Researcher: The target is the TY-Chap N-terminal domain-containing protein from Tessaracoccus.
Target sequence: MAGWPQLQTALAAALASLNPGGNLVVTKASPEVRMQFSVSPEGDQLHAEVTNGTADDDRLPGRGWELCDAWGGVWRRSTVWPATTEQVTETVTEAAFVVRGLWGNPRPEGFGYLAWEEPAPAPAWQFWKSAKEKPLTFPDLGLPKAPEPDPNS
Starting binder, a 92-residue minibinder: SRRAERAARRYIARLHELLARRFEALLRRYRRGEDVLEEVYELGAEIVALARLLRRFPRMFGDSGDSFADRVGRDLDYYLEELKEIAQELQR

Structure prediction before any mutation:
Amino acid sequence: MAGWPQLQTALAAALASLNPGGNLVVTKASPEVRMQFSVSPEGDQLHAEVTNGTADDDRLPGRGWELCDAWGGVWRRSTVWPATTEQVTETVTEAAFVVRGLWGNPRPEGFGYLAWEEPAPAPAWQFWKSAKEKPLTFPDLGLPKAPEPDPNS
Amino acid sequence: SRRAERAARRYIARLHELLARRFEALLRRYRRGEDVLEEVYELGAEIVALARLLRRFPRMFGDSGDSFADRVGRDLDYYLEELKEIAQELQR
Repeated sequence: MAGWPQLQTALAAALASLNPGGNLVVTKASPEVRMQFSVSPEGDQLHAEVTNGTADDDRLPGRGWELCDAWGGVWRRSTVWPATTEQVTETVTEAAFVVRGLWGNPRPEGFGYLAWEEPAPAPAWQFWKSAKEKPLTFPDLGLPKAPEPDPNS
Repeated sequence: SRRAERAARRYIARLHELLARRFEALLRRYRRGEDVLEEVYELGAEIVALARLLRRFPRMFGDSGDSFADRVGRDLDYYLEELKEIAQELQR
């Protein structure tokens, strides 16, 4: 079983490989914890989001996290894209510090992952072409792949 | 948390209801022979945006959103297919 340092190294490599619209989620159901990383569709920002369902962790703002209230309890940290190796590593390290250290997940057991790439915006006369996302795989994470949500199921 | 999930569900449900009413109204205008092409483009874009948001809903809240996401997703797929067909017809 790979530990956090190996997972963090693999996450940094995975993030560095993303195209604009790329998303990578690492999640555990019990207790519920989520890290999500994304490159903006414009290709100008790398976002990290963490949640365990609480909105009141006052340790996070001093480390650069902002509370996103769209769904409650989601914290976001952002940097520029393209990102340097150091910026990508910091993004992963800070998310892992919250999940591992602050929220009490000393081992990455029980986590799985899901990854996808949002399509480029389609022209208006072909709007339906931007409706589907492209699944991505990252076997080097050493995590089981979480089931894809099926919009028709 | 369950409170955040309920809020997200209510928000998505309200967007779904609004888009369904607009779809039905647009369909009636199309059947009457009105040129609705620009409105098809606008509504299509909004439905695509909601479909993208919906695909993230179960990922945010684990198990509790599956049945809701399925029902809304089937409706959005139907609207997109119908709007695609209308757009292709009006573009001829």
Every structure and every effect on binding discussed here is computed, not measured. The first variant puts glutamate in place of Val40 and threonine in place of Arg55, both on the binder's helix 2. How does it compare with the starting design?

Modeller: It is expected to reduce affinity, so the starting design remains the incumbent. Neither design has a dependable modelled pose, so contacts can't explain the drop. What is certain is the chemistry: one edit puts a charge where there was a greasy side chain, and the other removes a positive charge.

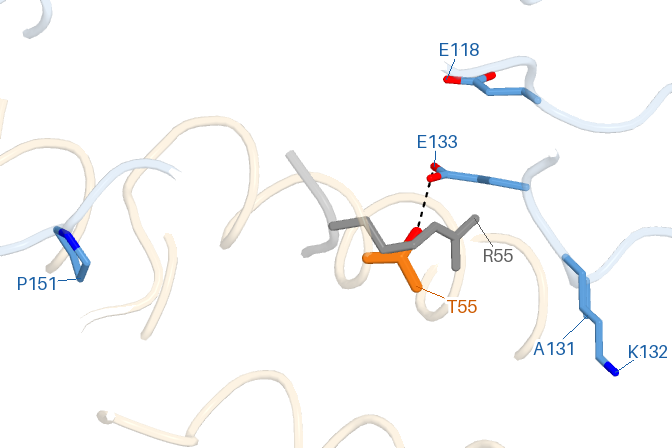
Threonine in place of Arg55, near target residues Glu118, Lys132 and Glu133; in all close-ups the old side chain is gray, the new one orange and the target blue. These views use one predicted model apiece and draw its polar contacts as dashes; the text goes by what most predictions agree on, which may be fewer bonds.

Researcher: Next, still on helix 2 of the starting design: phenylalanine in place of Leu53 and lysine in place of Phe61. What happens?

Modeller: Computed binding stays about level, and neither edit is kept. The new Phe53 rests against the target's Trp71, while Lys61 finds no lasting partner. The old contacts are too uncertain to say what was traded.

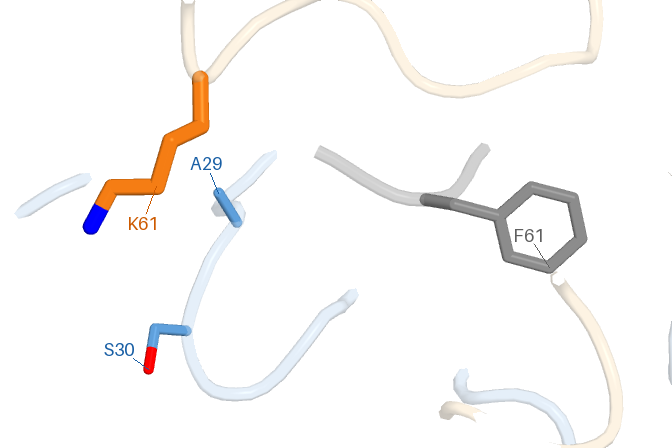
Lysine in place of Phe61, with target residues Ala29 and Ser30.

Researcher: And tryptophan in place of Leu53, together with leucine in place of Arg56 one turn or so along the same helix?

Modeller: No real change in affinity is expected, and the incumbent stands. Trp53, though large and aromatic, settles on nothing in the target. Leu56 does lie against the target's Trp116, a greasy contact, but it gives up arginine's charge. The contacts don't show which edit matters more.

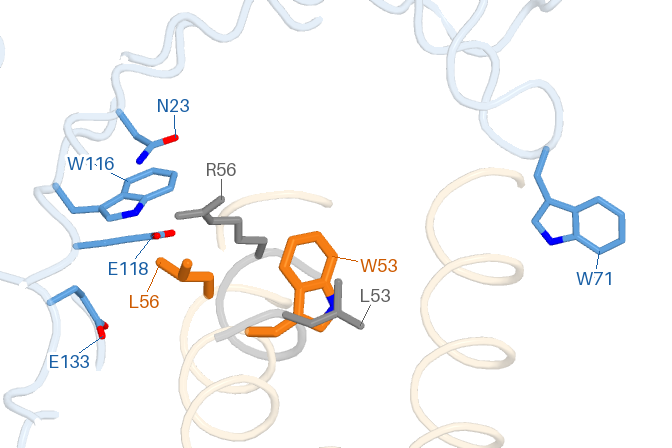
Leucine in place of Arg56 and tryptophan in place of Leu53, near target residues Trp71, Trp116 and Glu118.

Researcher: Then leucine in place of Met60, late in helix 2, with glycine in place of Gln91 near the end of helix 3?

Modeller: Computed binding is again roughly unchanged, so neither is carried forward. With no dependable pose before or after, the model gives no contact-based reason. Leucine for methionine swaps one greasy side chain for another; glycine removes a polar side chain altogether.

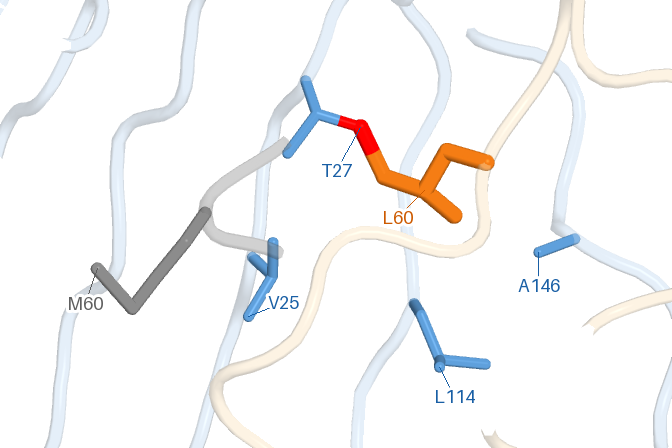
Leucine in place of Met60, near target residues Val25, Thr27 and Leu114.

Researcher: Now a single edit to the starting design: glutamate in place of Leu53.

Modeller: This one is expected to enhance affinity, and it becomes the new incumbent. Glu53 hydrogen-bonds to the target's Trp71 and also lies against it. A likely reason is polarity: glutamate can hydrogen-bond through its side chain, which leucine cannot. Since nothing else changes, the gain belongs to this edit.

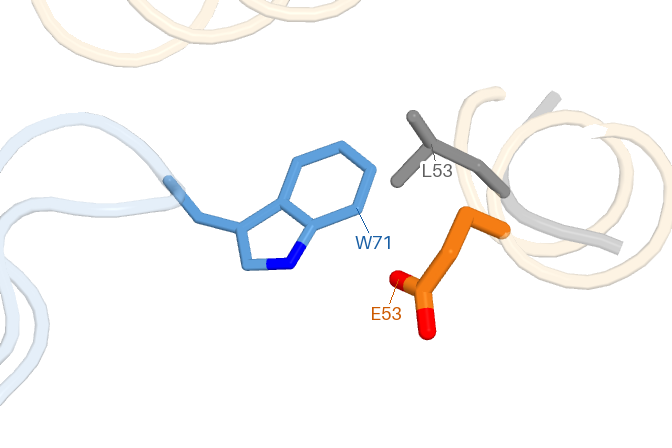
Glutamate in place of Leu53, beside the target's Trp71.

Researcher: With Glu53 in place, isoleucine replaces Val36, in the loop before helix 2, and serine replaces Asp70 at helix 3. Does the pair move anything?

Modeller: Hardly; predicted affinity is about the same, and Glu53 alone stays the incumbent. Residue 36 has no steady contact with the target in either form. Asp70 only grazes the target's Asn152 and Ser153, and Ser70 only Asn152. The binder's Val40 also loses its contact with the target's Phe127, without a visible penalty.

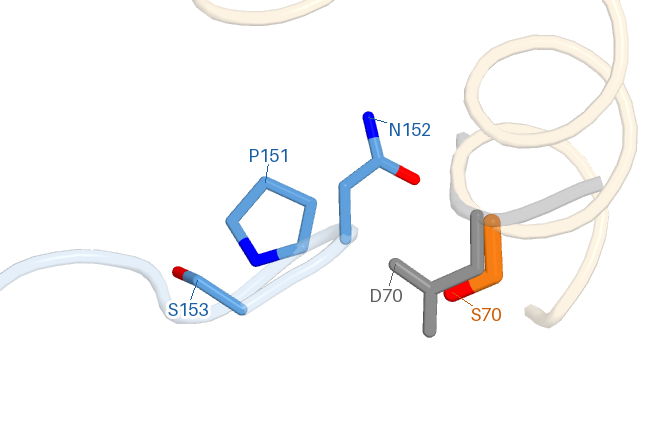
Serine in place of Asp70, near target residues Pro151, Asn152 and Ser153.

Researcher: Three edits at once, then: serine in place of Arg2 at the binder's start, phenylalanine in place of Met60, and serine in place of Asp70 again.

Modeller: Computed binding goes up, and all three edits join the incumbent. Arg2 had no steady partner, whereas Ser2 hydrogen-bonds to the target's Glu32. Met60 touched the target's Arg34 and Trp71, with a backbone hydrogen bond to Arg34; Phe60 instead lies against Arg34 and Gln36. Ser70 still makes only marginal contact. The new Ser2 bond may help, but the three edits aren't separated.

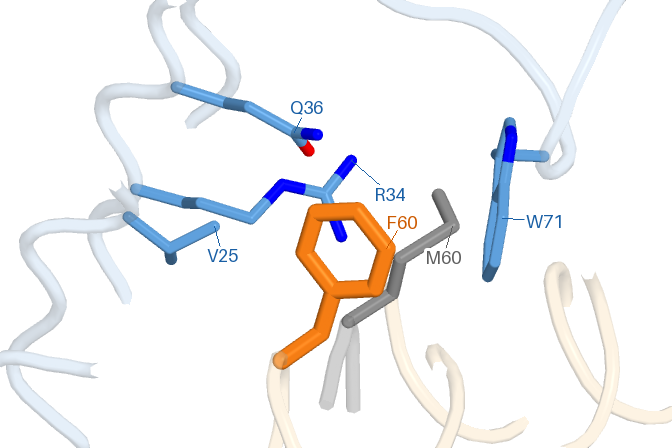
Phenylalanine in place of Met60, near target residues Arg34, Gln36 and Trp71.

Researcher: What about tryptophan in place of Val40 and tyrosine in place of Phe57, both on helix 2?

Modeller: The variant is expected to reduce affinity sharply, and the incumbent holds. Before the edits, Val40 sits against the target's Phe127 and Phe57 lightly meets Trp71. Afterwards the model no longer settles on a dependable pose. Tryptophan is much bulkier than valine, and tyrosine adds a hydroxyl, so poor fit is one possible inference; the two can't be told apart.

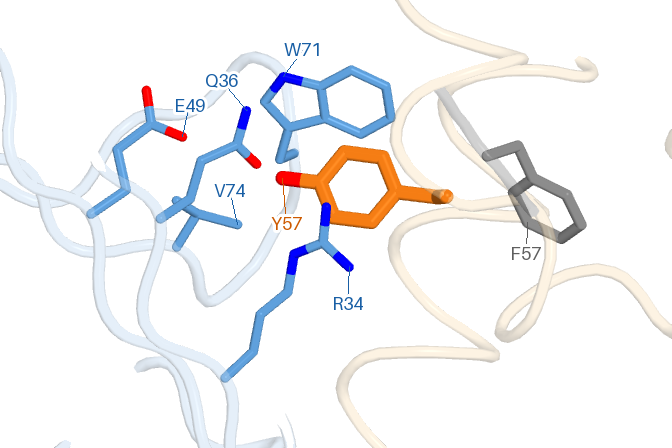
Tyrosine in place of Phe57, near target residues Arg34, Gln36 and Trp71.

Researcher: Next, histidine in place of Tyr11 on helix 1, plus alanine in place of Leu80 on helix 3.

Modeller: Computed binding goes up by a wide margin, and both edits are carried forward. Tyr11 lay against the target's Ala70; His11 reaches Ala70 and Trp71. Ala80 keeps only a slight touch on Phe127, where Leu80 had a fuller one. Meanwhile the binder's Arg3 and Ala4 gain backbone-to-backbone hydrogen bonds with the target's Gly53. Smaller side chains may let helix 1 sit closer, though the pair can't be split.

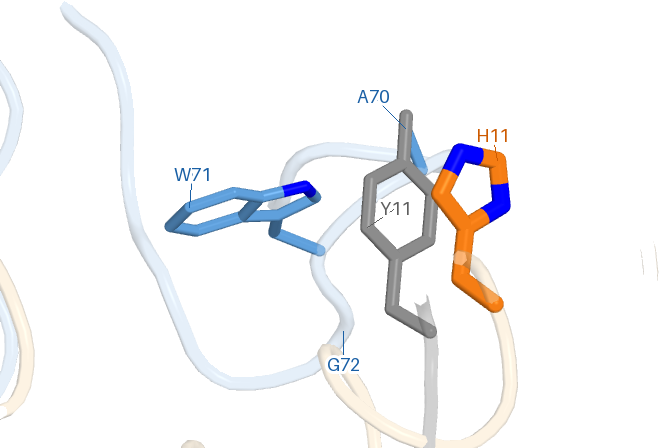
Histidine in place of Tyr11, beside target residues Ala70 and Trp71.

Researcher: On that incumbent, proline replaces Ala4 and alanine replaces Leu27, both in helix 1. The result?

Modeller: A large drop in predicted affinity, so neither edit is kept. Pro4 still touches the target's Gly53 and Gly73, but the backbone hydrogen bonds from residues 3 and 4 to Gly53 vanish. Proline has no backbone N–H, which may contribute. Residue 27 has no steady target contact either way, and its share is unknown.

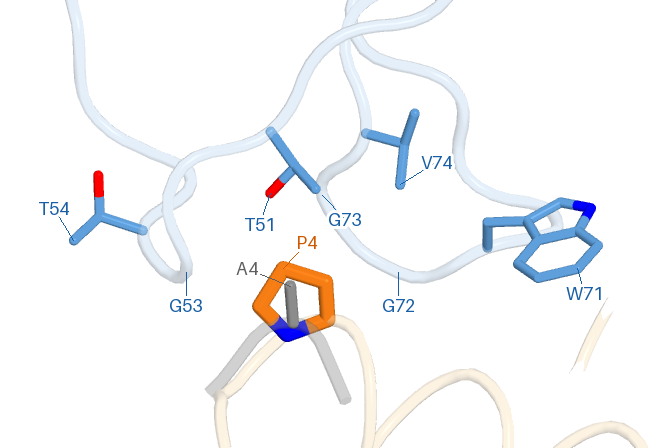
Proline in place of Ala4, near target residues Gly53, Gly72 and Gly73.

Researcher: Suppose proline again replaces Ala4, now with alanine in place of Arg52 and valine in place of Pro58, both on helix 2.

Modeller: It is expected to reduce affinity, and the incumbent stays. Arg52 had a salt bridge with the target's Glu118, which uncharged alanine cannot make. Val58 keeps Pro58's contact with the target's Pro149. Pro4 again loses the Gly53 hydrogen bond. The binder's Arg56 now pairs with Glu118, apparently without making up the loss.

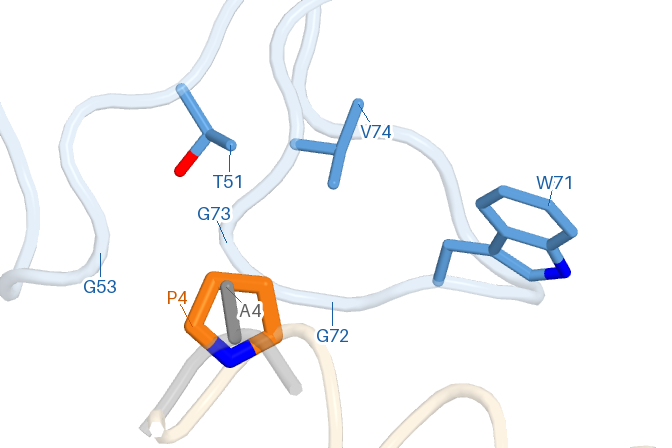
Proline in place of Ala4, near target residues Gly53 and Gly73, in the variant that also changes Arg52 and Pro58.

Researcher: Three more: phenylalanine in place of His11, tryptophan in place of Gly44 and threonine in place of Phe60.

Modeller: Predicted affinity falls heavily, and none is kept. The binder shifts on the target. Phe60 had touched Arg34, Gln36, Thr51, Trp71 and Val74; the small, polar Thr60 holds none of them. Phe11 keeps Ala70 but not Trp71, while Trp44 gains Phe127. Losing the broad aromatic contact at 60 is a plausible cause, not an isolated one.

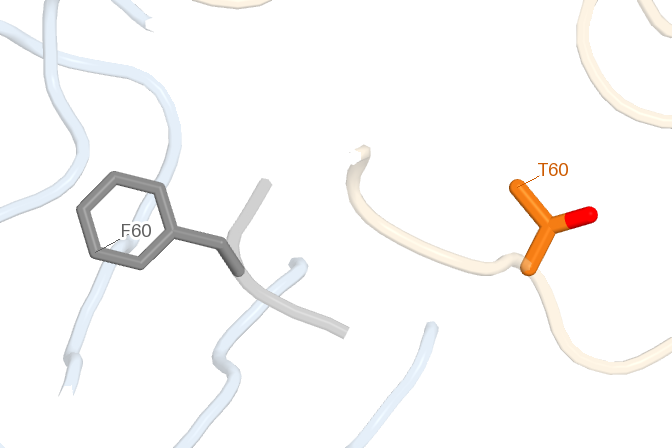
Threonine in place of Phe60, with no target residue close enough to be drawn.

Researcher: What does proline in place of Ala4 do by itself?

Modeller: Computed binding goes down by a large amount, and Ala4 stays. The hydrogen bonds to Gly53 from residues 3 and 4 are gone, as is the salt bridge between the binder's Arg3 and the target's Asp56. Here the loss can be laid to proline alone, and its missing N–H fits.

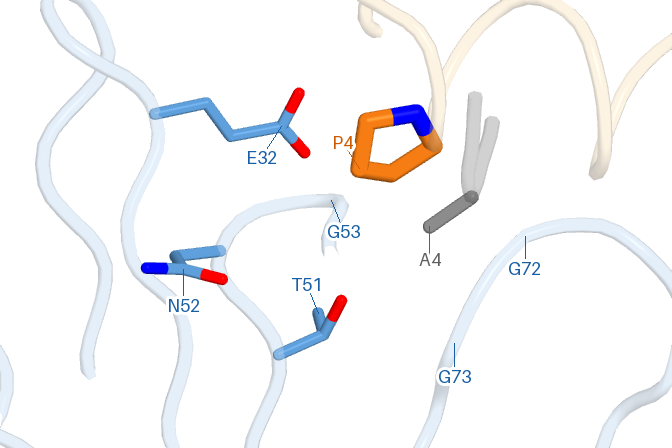
Proline in place of Ala4 as a lone edit, near target residues Gly53, Gly72 and Gly73.

Researcher: Then alanine in place of Arg3, lysine in place of Ser64 in the loop after helix 2, and glutamate in place of Gln91.

Modeller: Little net change is expected, and the incumbent is left as it is. Ala3 loses the salt bridge with Asp56 but keeps the backbone hydrogen bond with Gly53. Lys64 comes near the target's Arg34, a like charge, and Glu91 loses Gln91's side-chain hydrogen bond to the backbone of Trp125. The binder's Asp63 gains contact with Pro149, which may offset some of this.

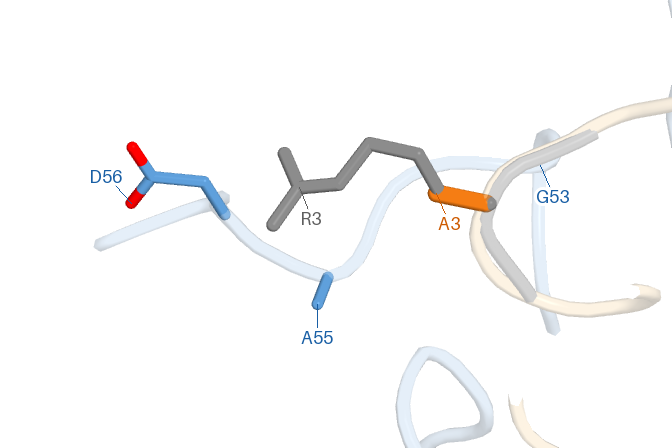
Alanine in place of Arg3, near target residues Gly53 and Asp56.

Researcher: Asparagine in place of Ala4, tyrosine in place of Ile12 and isoleucine in place of Ala87, the last on helix 3?

Modeller: The variant is expected to reduce affinity greatly, so all three are dropped. Asn4 bonds to Gly53's backbone through its side chain, but the backbone pairing from residues 3 and 4 is lost. Tyr12 gains Trp71, and Ile87 adds Phe127 to Ala87's contact with Trp128. More contacts don't mean better binding here; the added bulk may disturb the fit.

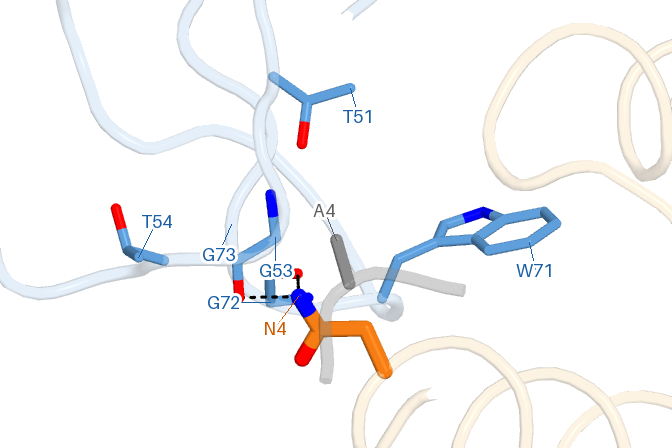
Asparagine in place of Ala4, near target residues Gly53, Gly72 and Gly73.

Researcher: One edit on helix 2: methionine in place of Arg59.

Modeller: Computed binding drops steeply, and Arg59 stays. It had salt bridges with the target's Glu133 and Glu148 and touched Leu114, Trp116 and Pro149. Met59 lies near Glu32 and Arg34 instead, and the whole pose shifts. Methionine's lack of charge is the likely reason, and no other edit shares the blame.

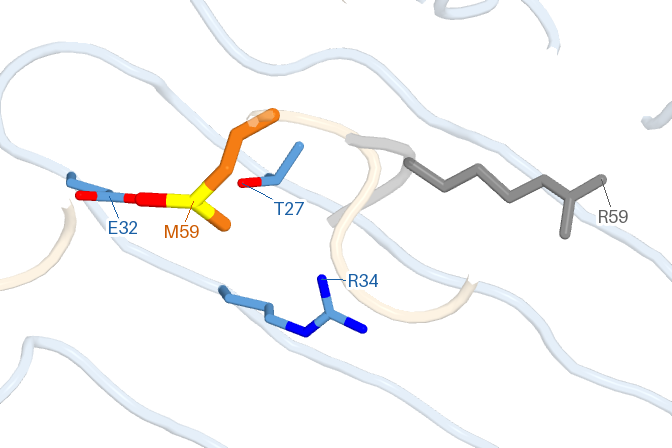
Methionine in place of Arg59, near target residues Thr27, Glu32 and Arg34.

Researcher: And proline in place of Ala4 with valine in place of Pro58, leaving Arg52 alone?

Modeller: Predicted affinity is about even with the incumbent, which is retained. Pro4 loses the Gly53 hydrogen bond as before, and Val58 still meets Pro149. Arg52 now bonds to the backbone of Ala131, while Arg56 pairs with Glu118. Val58 seems to offset proline's cost, though the contacts don't clearly say why.

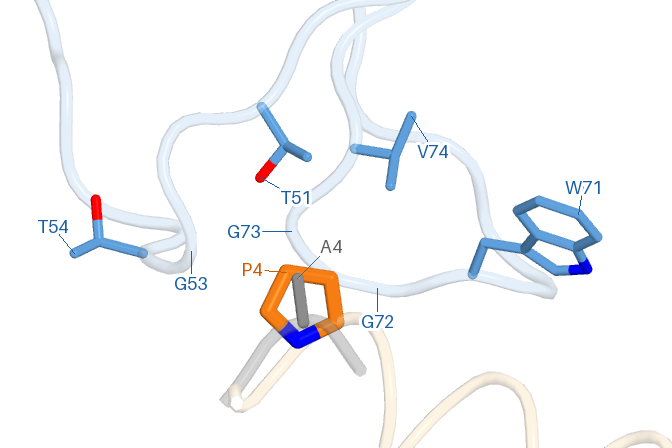
Proline in place of Ala4, near target residues Gly53 and Gly73, in the variant that also changes Pro58.

Researcher: Which design ends up best, and what does this target want?

Modeller: The best is the incumbent set by the His11 and Ala80 pair, predicted to bind far better than the start. It carries Ser2, His11, Glu53, Phe60, Ser70 and Ala80.
Final binder: SSRAERAARRHIARLHELLARRFEALLRRYRRGEDVLEEVYELGAEIVALARELRRFPRFFGDSGDSFASRVGRDLDYYAEELKEIAQELQR

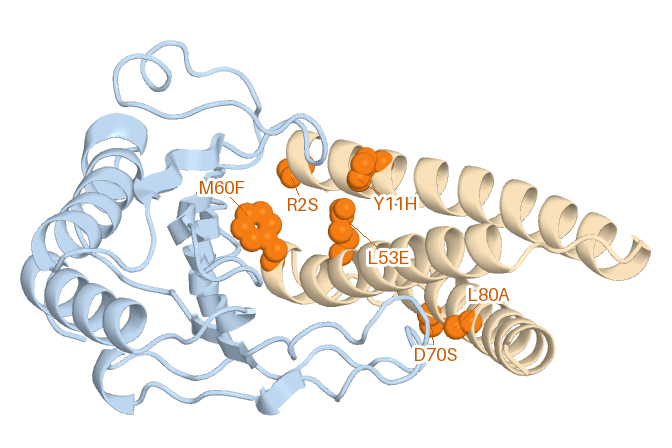
The whole final complex, target pale blue and binder pale orange, with side chains changed from the start as orange spheres.

Modeller: The predictions favor a charged and aromatic helix 2. Arg59 is the clearest need, a positive charge facing the target's Glu133 and Glu148. Arg52 also looks useful opposite Glu118: with Pro4 and Val58 present, changing it to alanine turns an even result into a worse one. Arg55 and Arg56 pair with Glu133 and Glu49, but were only tested alongside other edits. At 53, glutamate suits Trp71, while phenylalanine and tryptophan, each tried in a pair, bring no gain. At 60, a broad aromatic looks favorable, though never isolated.

On helix 1, position 4 wants a small residue with its backbone free to meet Gly53. Proline alone is costly, yet tolerable beside Val58. Histidine at 11 looks good next to Ala70 and Trp71, with its credit shared with Ala80. Arg3's charge seems less critical.

On helix 3, small Ala80 and Ala87 sit well by Phe127 and Trp128. Avoid stripping charge from Arg59, and be wary of adding bulk at 40, 44 or 87, where the evidence comes only from combined edits.